Biochemist: What surface does this 69-residue minibinder cover on its target, bovine Ran guanine nucleotide release factor?

The target sequence is: MEPTRDNPLFGGAFSATLPPGAIDVSDLRPVPDHQEVFCHRVTDQSLIVELLELQAHVQGEEAARYHFEDVGGVQEARAVQVETVQPLVLEKLALRGCCQEAWILSGQQQVAKENQQVAKYVTLHQALLRLPQYQTDLLLTFNQPPPENRSSLGPENLSIPPWSLGDFEQLVTSLTLHDPNIFGPE

The starting binder is: RIRVYKLGGEDDEERRLWRLFFTSGSSEELREFRELAVEAAENRGDDEVIDAFSRLIDAFAERFKQRRR

Modelled complex:
Amino acid sequence: MEPTRDNPLFGGAFSATLPPGAIDVSDLRPVPDHQEVFCHRVTDQSLIVELLELQAHVQGEEAARYHFEDVGGVQEARAVQVETVQPLVLEKLALRGCCQEAWILSGQQQVAKENQQVAKYVTLHQALLRLPQYQTDLLLTFNQPPPENRSSLGPENLSIPPWSLGDFEQLVTSLTLHDPNIFGPE
Amino acid sequence: RIRVYKLGGEDDEERRLWRLFFTSGSSEELREFRELAVEAAENRGDDEVIDAFSRLIDAFAERFKQRRR
Repeated sequence: MEPTRDNPLFGGAFSATLPPGAIDVSDLRPVPDHQEVFCHRVTDQSLIVELLELQAHVQGEEAARYHFEDVGGVQEARAVQVETVQPLVLEKLALRGCCQEAWILSGQQQVAKENQQVAKYVTLHQALLRLPQYQTDLLLTFNQPPPENRSSLGPENLSIPPWSLGDFEQLVTSLTLHDPNIFGPE
Repeated sequence: RIRVYKLGGEDDEERRLWRLFFTSGSSEELREFRELAVEAAENRGDDEVIDAFSRLIDAFAERFKQRRR
């Protein structure tokens, strides 16, 4: 089913095409003003959109790696494994007018096990869109924890299919800025 | 005023809460989270479900803080 309208983000300052079945976590509990948080109705997948200060000390692929390692290295991750880093085609982004550099990273982070078994790995996909005129690194994260000891993806057990990397890429490419005043006056 | 988050600022732990939850939450926490989220979405305005959801997230956040100390 093709979406018929954009979903407002950050009070309508942005919009994007969300994948099907997204529950807006802020409807249940406040999230920080710089974040939008969504979860899947039937899987443990989640999406986070963040407005972060531009990390001007890193460039190119290293910027994507920096943000990925920042997520994993301070918290619970025992190992951080980057599998791919690729540039996004700027011309395909709705944000192409203000985005100077964009990357998509896929990787895994090893997390502690709840029962003393070997720690599990969570698959993450991360898009970094750099908006230097606004001093902003726009970061989108798609979290895919492993299913627990059974197939969670059987057709009859999932009324809404799991989100795919393609769904995440559509979210990223559709992200649109409507009100640059969200970044404050000049 | 500016919605841009400064890494390493005073609210860094709050920024990381959701990232941490979805990557480091236990299987039970993730399942309970999803079940409550679906119930809240289907039964809009049910204070008991919203309260249970908040308690789950607060308990996770407290568990994480205790690990750091």

Structural biologist: It covers a set of strands and their surrounding loops, where hydrophobic patches lie among charged, mostly acidic side chains. Its three helices and N-terminal loop all make contact. Every structure and binding outcome here is computed rather than measured.

Biochemist: Call the best design so far the reference, beginning with this one. True or false: R1P strengthens binding.

Structural biologist: False; predicted binding is essentially unchanged. Binder Arg1 only grazes target Ile182 and Pro185, and proline just brushes target Asp33, so there seems little to lose or gain. The reference stays.

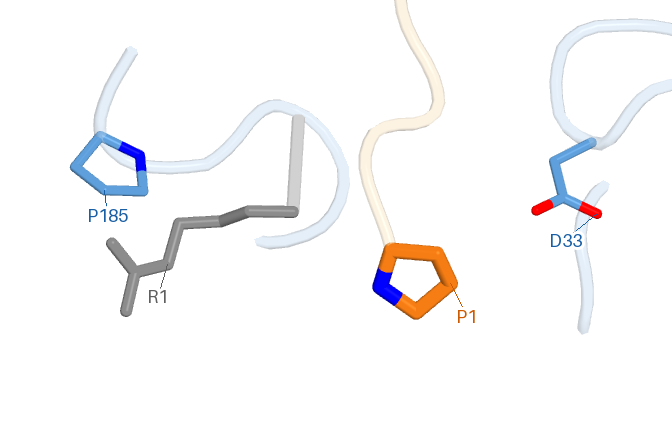
R1P near target Asp33 and Pro185, with the old side chain gray, the new one orange and target residues blue. Here and below, any dashes link polar atoms that lie close in one sampled model; a bond that most other predictions lack is treated as absent in the text.

Biochemist: I'm deciding whether to order W18L with A37W. Does it bind better or worse?

Structural biologist: Slightly worse, by prediction. In helix 1, Trp18 lies against target Val25, Arg29, Val31 and Val37, whereas leucine reaches only Val31 and Pro32. In helix 2, Trp37 keeps alanine's contact with target Ile23 and adds Leu28 and a hydrogen bond to Asp27. Those gains may not repay the lost ring, though the swaps aren't separated.

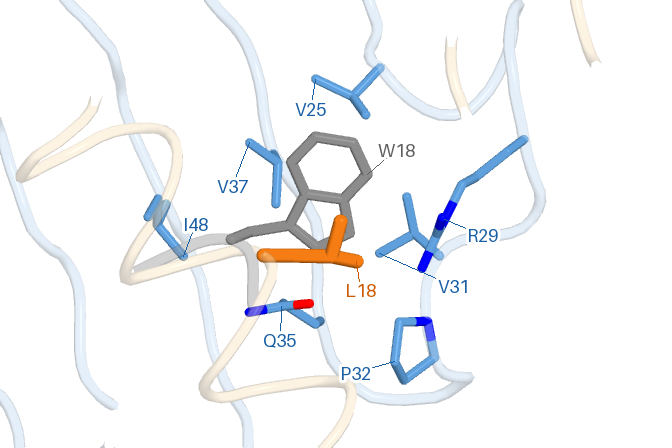
W18L among target Val25, Arg29, Val31, Pro32 and Val37.

Biochemist: So if I introduce R34K, does binding go down?

Structural biologist: No, it holds steady in the model. Arg34 in helix 2 forms a salt bridge with target Asp44. Lysine gives that up but hydrogen-bonds to the backbone of target His40 and Thr43, plausibly an even trade.

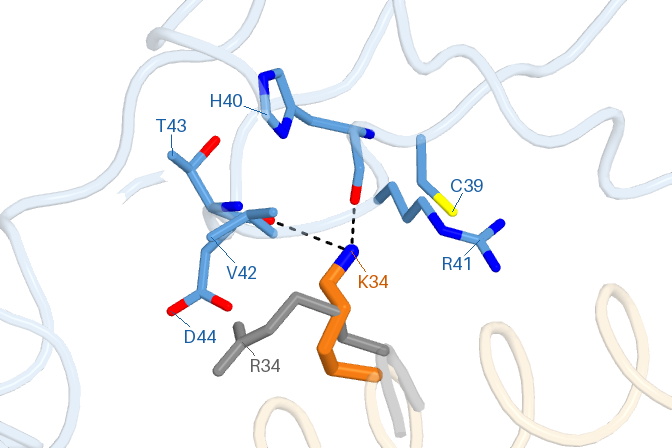
R34K beside the target stretch from Cys39 to Asp44.

Biochemist: Would V4N be worth keeping?

Structural biologist: Not especially; computed binding barely changes. Binder Val4 rests on target Leu52, Glu53 and Phe183, while the polar asparagine bonds to the backbone of target Glu186. The N-terminal loop appears to find another, comparable arrangement.

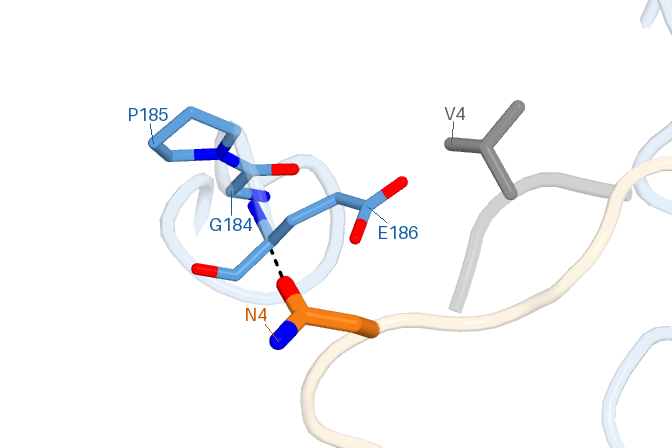
V4N near target Gly184, Pro185 and Glu186, with the old binder laid onto the new pose.

Biochemist: Where does W18Y with I57L stand relative to the reference?

Structural biologist: Level with it, as modelled. Binder Tyr18 retains tryptophan's contacts with target Val25, Val31 and Val37 and hydrogen-bonds to the Pro30 backbone, suggesting that another aromatic ring can cover this patch. In helix 3, Leu57 only skims target Arg29, where isoleucine sits snugly.

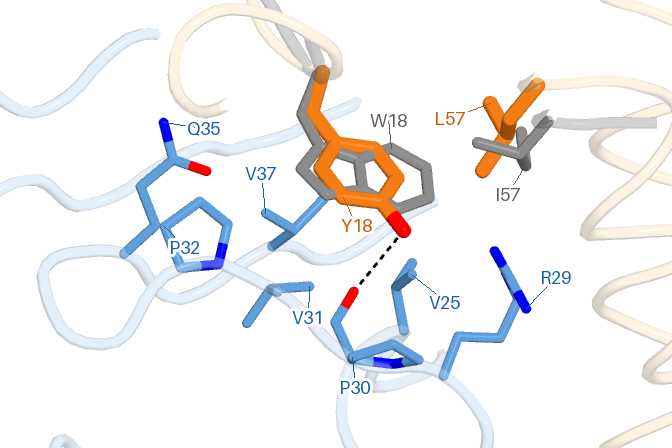
W18Y and I57L with target Val25, Arg29, Pro30, Val31 and Val37.

Biochemist: What consequence does S26H with A37V have?

Structural biologist: Predicted binding becomes weaker. Ser26, in the loop after helix 1, sits against target Glu114, and histidine largely loses that contact. Binder Val37 adds target Leu28 and Cys39 to alanine's Ile23. Both positions may prefer small residues, but I can't assign the loss to either.

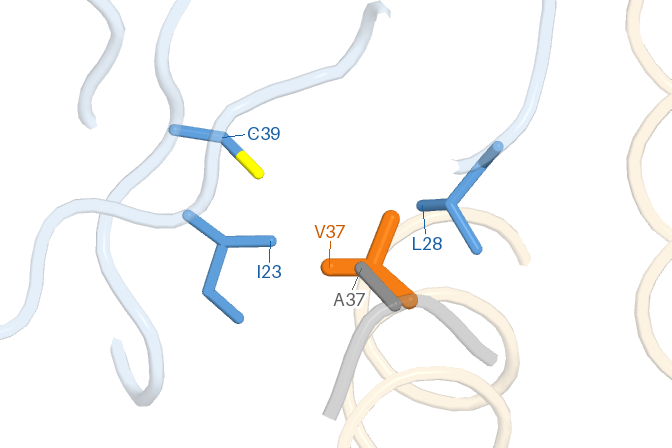
A37V with target Ile23, Leu28 and Cys39.

Biochemist: True or false: Y5N with E28R strengthens binding.

Structural biologist: False; the prediction is about the same. Binder Tyr5 touches target His34 and Leu52 and pairs its backbone with Leu51 and Glu53. Asparagine instead bonds to target Glu186, again suggesting an adaptable loop. Neither residue at binder position 28 holds a steady target contact.

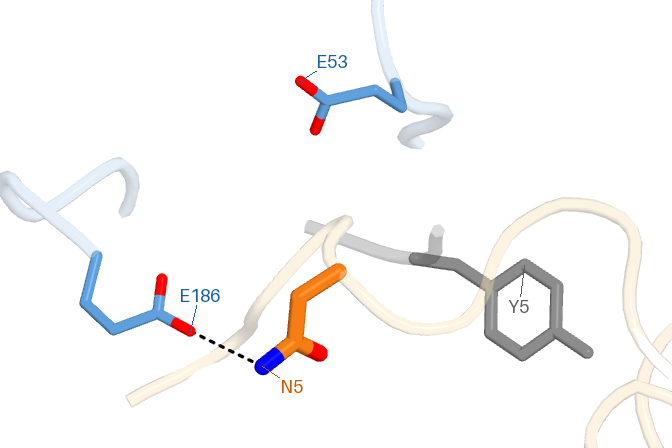
Y5N near target Glu53 and Glu186, with the old binder superimposed on the new pose.

Biochemist: If I order R19Y with S24Q, should I expect better or worse binding?

Structural biologist: Better; predicted binding improves, and this becomes the reference. Arg19 in helix 1 contacts target Ile48 and Val71 and forms a salt bridge with Glu50. Tyrosine keeps those neighbours, adds Val74, Gln75 and Thr141, and hydrogen-bonds to Glu50 and Thr141. A ring probably fills this partly hydrophobic site more fully.

Binder Ser24 scarcely reaches the target, whereas the longer glutamine meets target Val111 and bonds to the Gln75 backbone. Either swap, or both, could supply the gain.

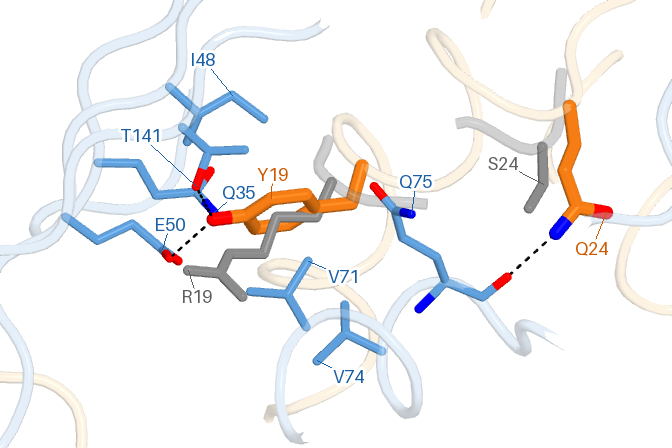
R19Y and S24Q with target Ile48, Glu50, Val71, Val74, Gln75 and Thr141.

Biochemist: So if I add L7P and W18F, does binding go down?

Structural biologist: No, it is expected to hold steady. Binder Phe18 covers the same target residues as tryptophan, which again points to an aromatic preference. Binder Leu7 now touches target Leu52, Gln55, Tyr66 and Asp70, and proline keeps only Gln55, at no evident net cost to the pair.

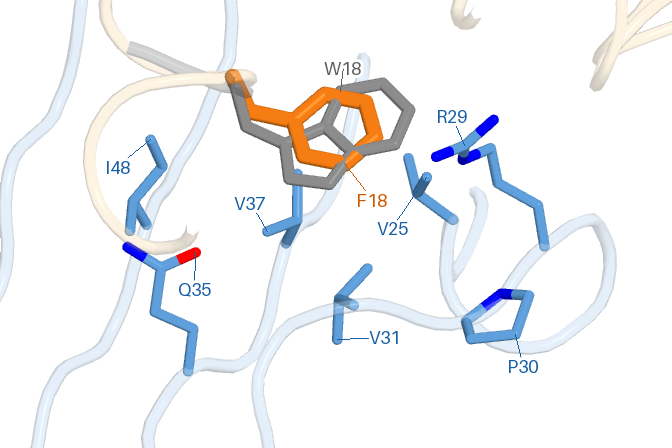
W18F among target Val25, Arg29, Val31 and Val37.

Biochemist: Would Y5G with Y19F be worth adopting?

Structural biologist: Not especially; modelled binding hardly moves. Binder Gly5 loses tyrosine's side-chain contacts but preserves the backbone pairing with target Leu51 and Glu53. Binder Phe19 keeps the ring's packing without the hydrogen bonds to target Glu50 and Thr141. I infer that the ring matters more than its hydroxyl, although the swaps could offset each other.

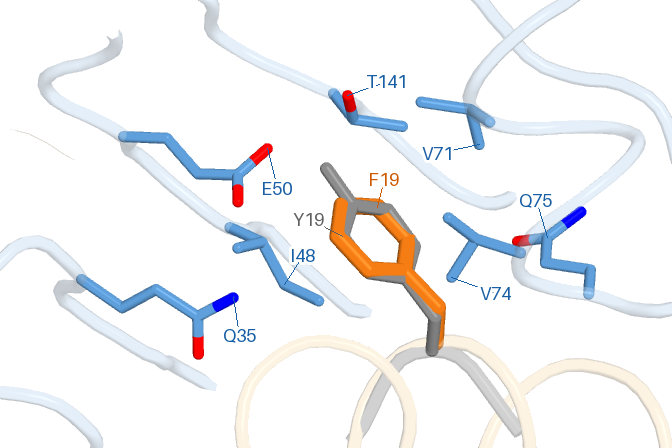
Y19F with target Ile48, Glu50, Val71 and Thr141.

Biochemist: Where does V4L with Y5I stand?

Structural biologist: Level with the reference in the prediction. Binder Leu4 keeps target Leu52 and picks up His34, leaving valine's Leu51, Glu53, Thr136 and Phe183. Binder Ile5 lies along target Leu51 to Glu53, retaining the backbone bond to Leu51 but not Glu53. The loop seems simply to redistribute its contacts.

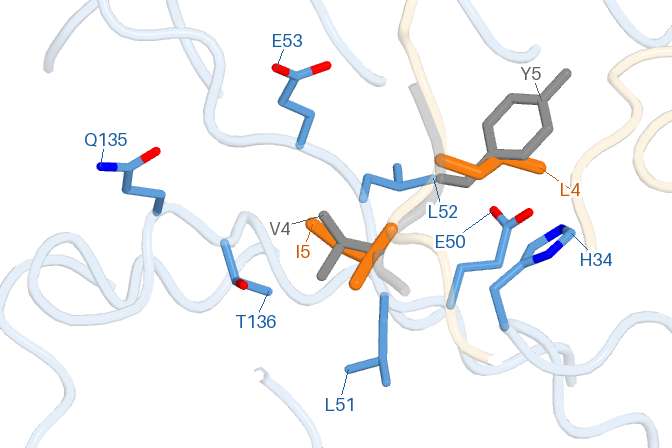
V4L and Y5I with target His34, Leu51, Leu52 and Glu53.

Biochemist: What does W18L with A40M do to binding?

Structural biologist: It weakens in the model. Binder Leu18 holds only target Val37, losing Val25, Arg29 and Val31, while Met40 in helix 2 touches target Leu28 just as alanine does. Both steps containing W18L fall behind, which makes the missing ring a likely cause, though neither isolates it.

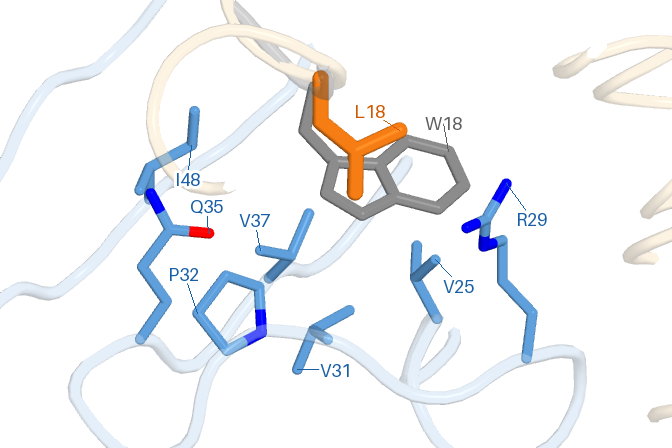
W18L with target Val25, Arg29, Val31 and Val37.

Biochemist: True or false: L7Q with S27Y strengthens binding.

Structural biologist: False; computed binding is much the same. Binder Gln7 replaces leucine's packing with hydrogen bonds to target Tyr66 and Asp70. At the start of helix 2, Tyr27 exchanges serine's bonds to target Glu114 for contact with Lys113 and a bond to Glu148. The exchanges appear to balance.

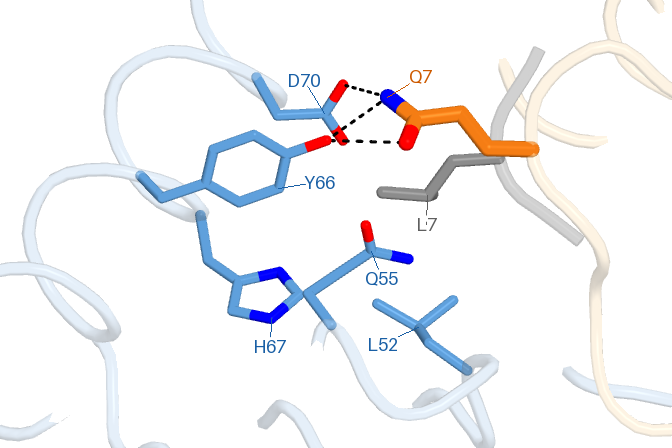
L7Q near target Leu52, Gln55, Tyr66 and Asp70.

Biochemist: I'm considering ordering G25A. Is it better or worse than the reference?

Structural biologist: Neither; it is predicted to bind about equally, so glycine stays. This binder loop position barely reaches target Lys113, and the added methyl brings only a glancing contact with target Lys120.

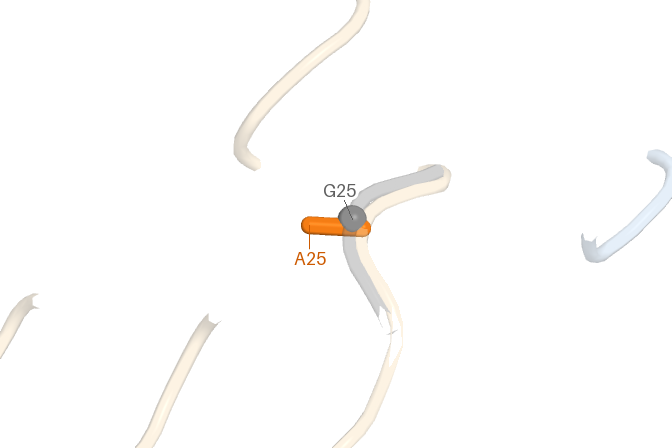
G25A, with no target residue close enough to be drawn.

Biochemist: And if I introduce Y5A together with G25A, does binding go down?

Structural biologist: No, predicted binding goes up, and both swaps enter the reference. Binder Ala5 loses target Leu52 but keeps His34 and the backbone pairing with Leu51 and Glu53. Binder Ala25 still only grazes target Lys113. Since G25A alone is neutral, the gain seems to need Y5A, by itself or in combination. The contacts don't explain why.

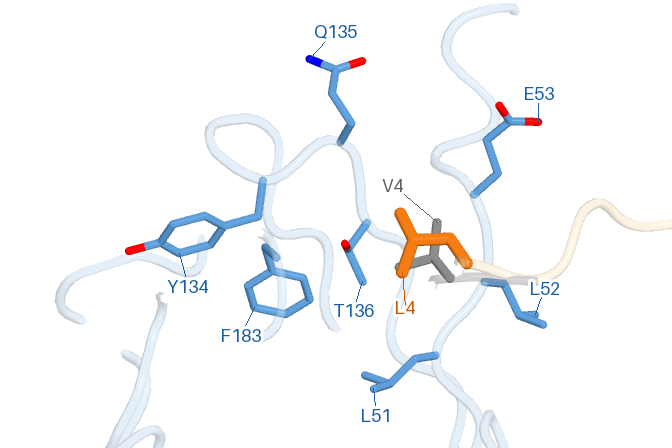
V4L, from a separate step pairing it with L7P, near target Leu51, Glu53, Thr136 and Phe183.

Biochemist: Take V4L with L7P, which comes just before that alanine pair and is compared with the reference still carrying Tyr5 and Gly25. Would it be worth keeping?

Structural biologist: Not especially; predicted binding barely changes. Binder Leu4 keeps valine's contacts with target Leu51, Glu53, Thr136 and Phe183 but loses Leu52, and binder Pro7 again touches only target Gln55. The loop seems to tolerate both, but it is Y5A and G25A that go forward, alongside R19Y and S24Q.

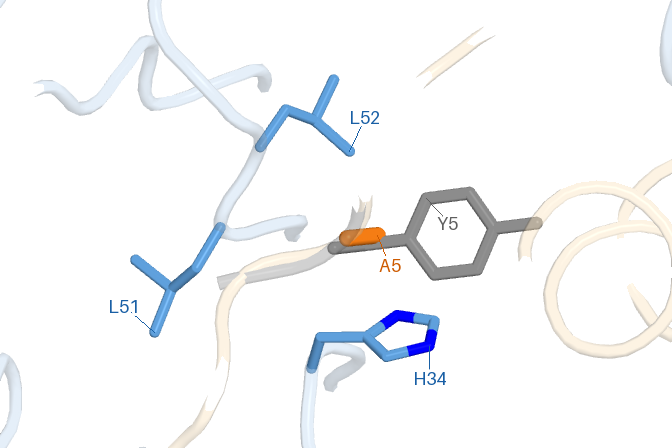
Y5A with target His34, Leu51 and Leu52.

Biochemist: Where does L20Y stand against that updated reference?

Structural biologist: Behind it, by prediction. Leu20 in helix 1 rests on target Gln75 and Glu76, and tyrosine keeps only Gln75. Binder Arg16 also loses its salt bridge with target Glu76, and binder Tyr19 its contact with target Val74. The bulkier ring probably disturbs the fit along this target loop.

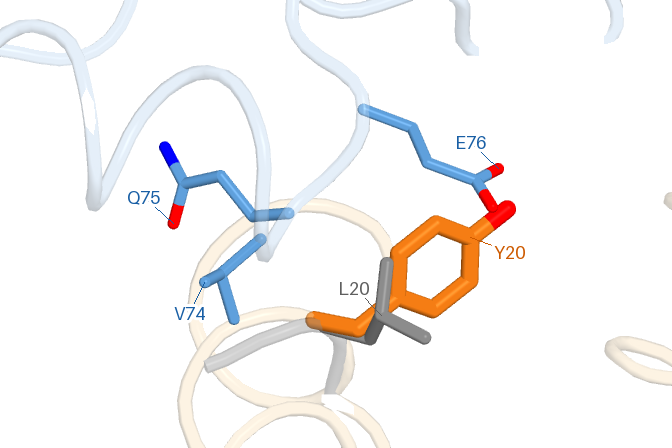
L20Y beside target Val74, Gln75 and Glu76.

Biochemist: What consequence does K6R with E42Y have?

Structural biologist: Essentially none for modelled binding. Binder Lys6 lies against target Glu53, which arginine hardly reaches. In helix 2, Tyr42 turns glutamate's faint contact with target Arg41 into packing and a hydrogen bond. A small loss may cancel a small gain.

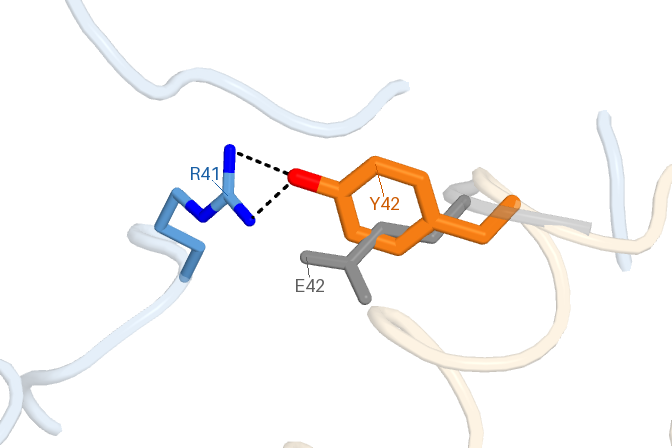
E42Y beside target Arg41.

Biochemist: True or false: L7P on its own strengthens binding.

Structural biologist: True, though the predicted gain is slight, and it joins the reference. Binder Pro7 keeps leucine's contacts with target Leu52 and Gln55 and drops Asp70, while binder Asp12 gains target Val74. Proline may steady the loop by restricting its backbone. The earlier pairs containing L7P are neutral, so any benefit seems to depend on the surrounding sequence.

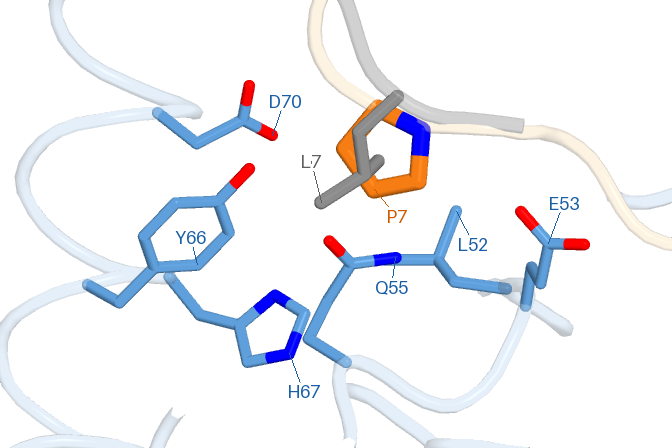
L7P near target Leu52, Gln55 and Asp70.

Biochemist: Which design is best overall?

Structural biologist: The one carrying Y5A, L7P, R19Y, S24Q and G25A. It is predicted to bind far better than the start, with a confidently modelled interface.

Its sequence is: RIRVAKPGGEDDEERRLWYLFFTQASSEELREFRELAVEAAENRGDDEVIDAFSRLIDAFAERFKQRRR

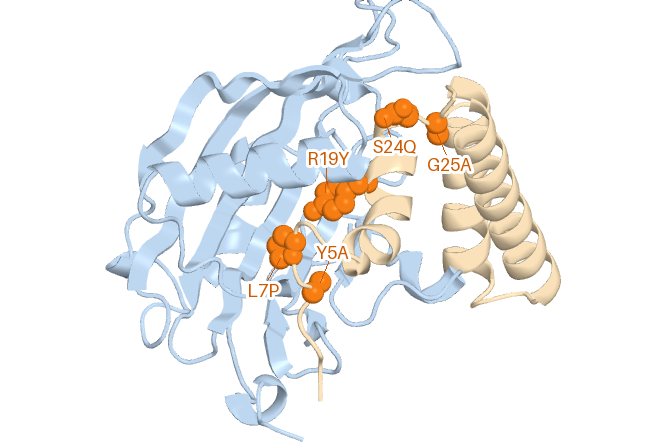
The whole final complex, with the target pale blue, the binder pale orange and side chains that differ from the start as orange spheres.

Biochemist: So what does this target want from a binder?

Structural biologist: The predictions favor aromatic rings at binder positions 18 and 19. Tryptophan, tyrosine or phenylalanine at 18 covers target Val25, Val31 and Val37, while tyrosine or phenylalanine at 19 sits among target Ile48, Val71 and Val74, with binder Gln24 reaching the target's Gln75 backbone. Around them, binder Arg15, Arg16 and Arg34 meet target acids, and binder Asp58 pairs with target Arg29, although of those binder positions only 34 is varied.

In the binder's N-terminal loop, many side chains are tolerated. The favored version pairs its backbone with target Leu51 and Glu53 through Ala5 and carries Pro7, in a design that also has Ala25.

The predictions argue against tyrosine at binder position 20 and, less directly, leucine at 18. Enlarging binder Ser26, Ala37 or Ala40 also deserves caution, since each such swap appears only in a pair with weaker predicted binding.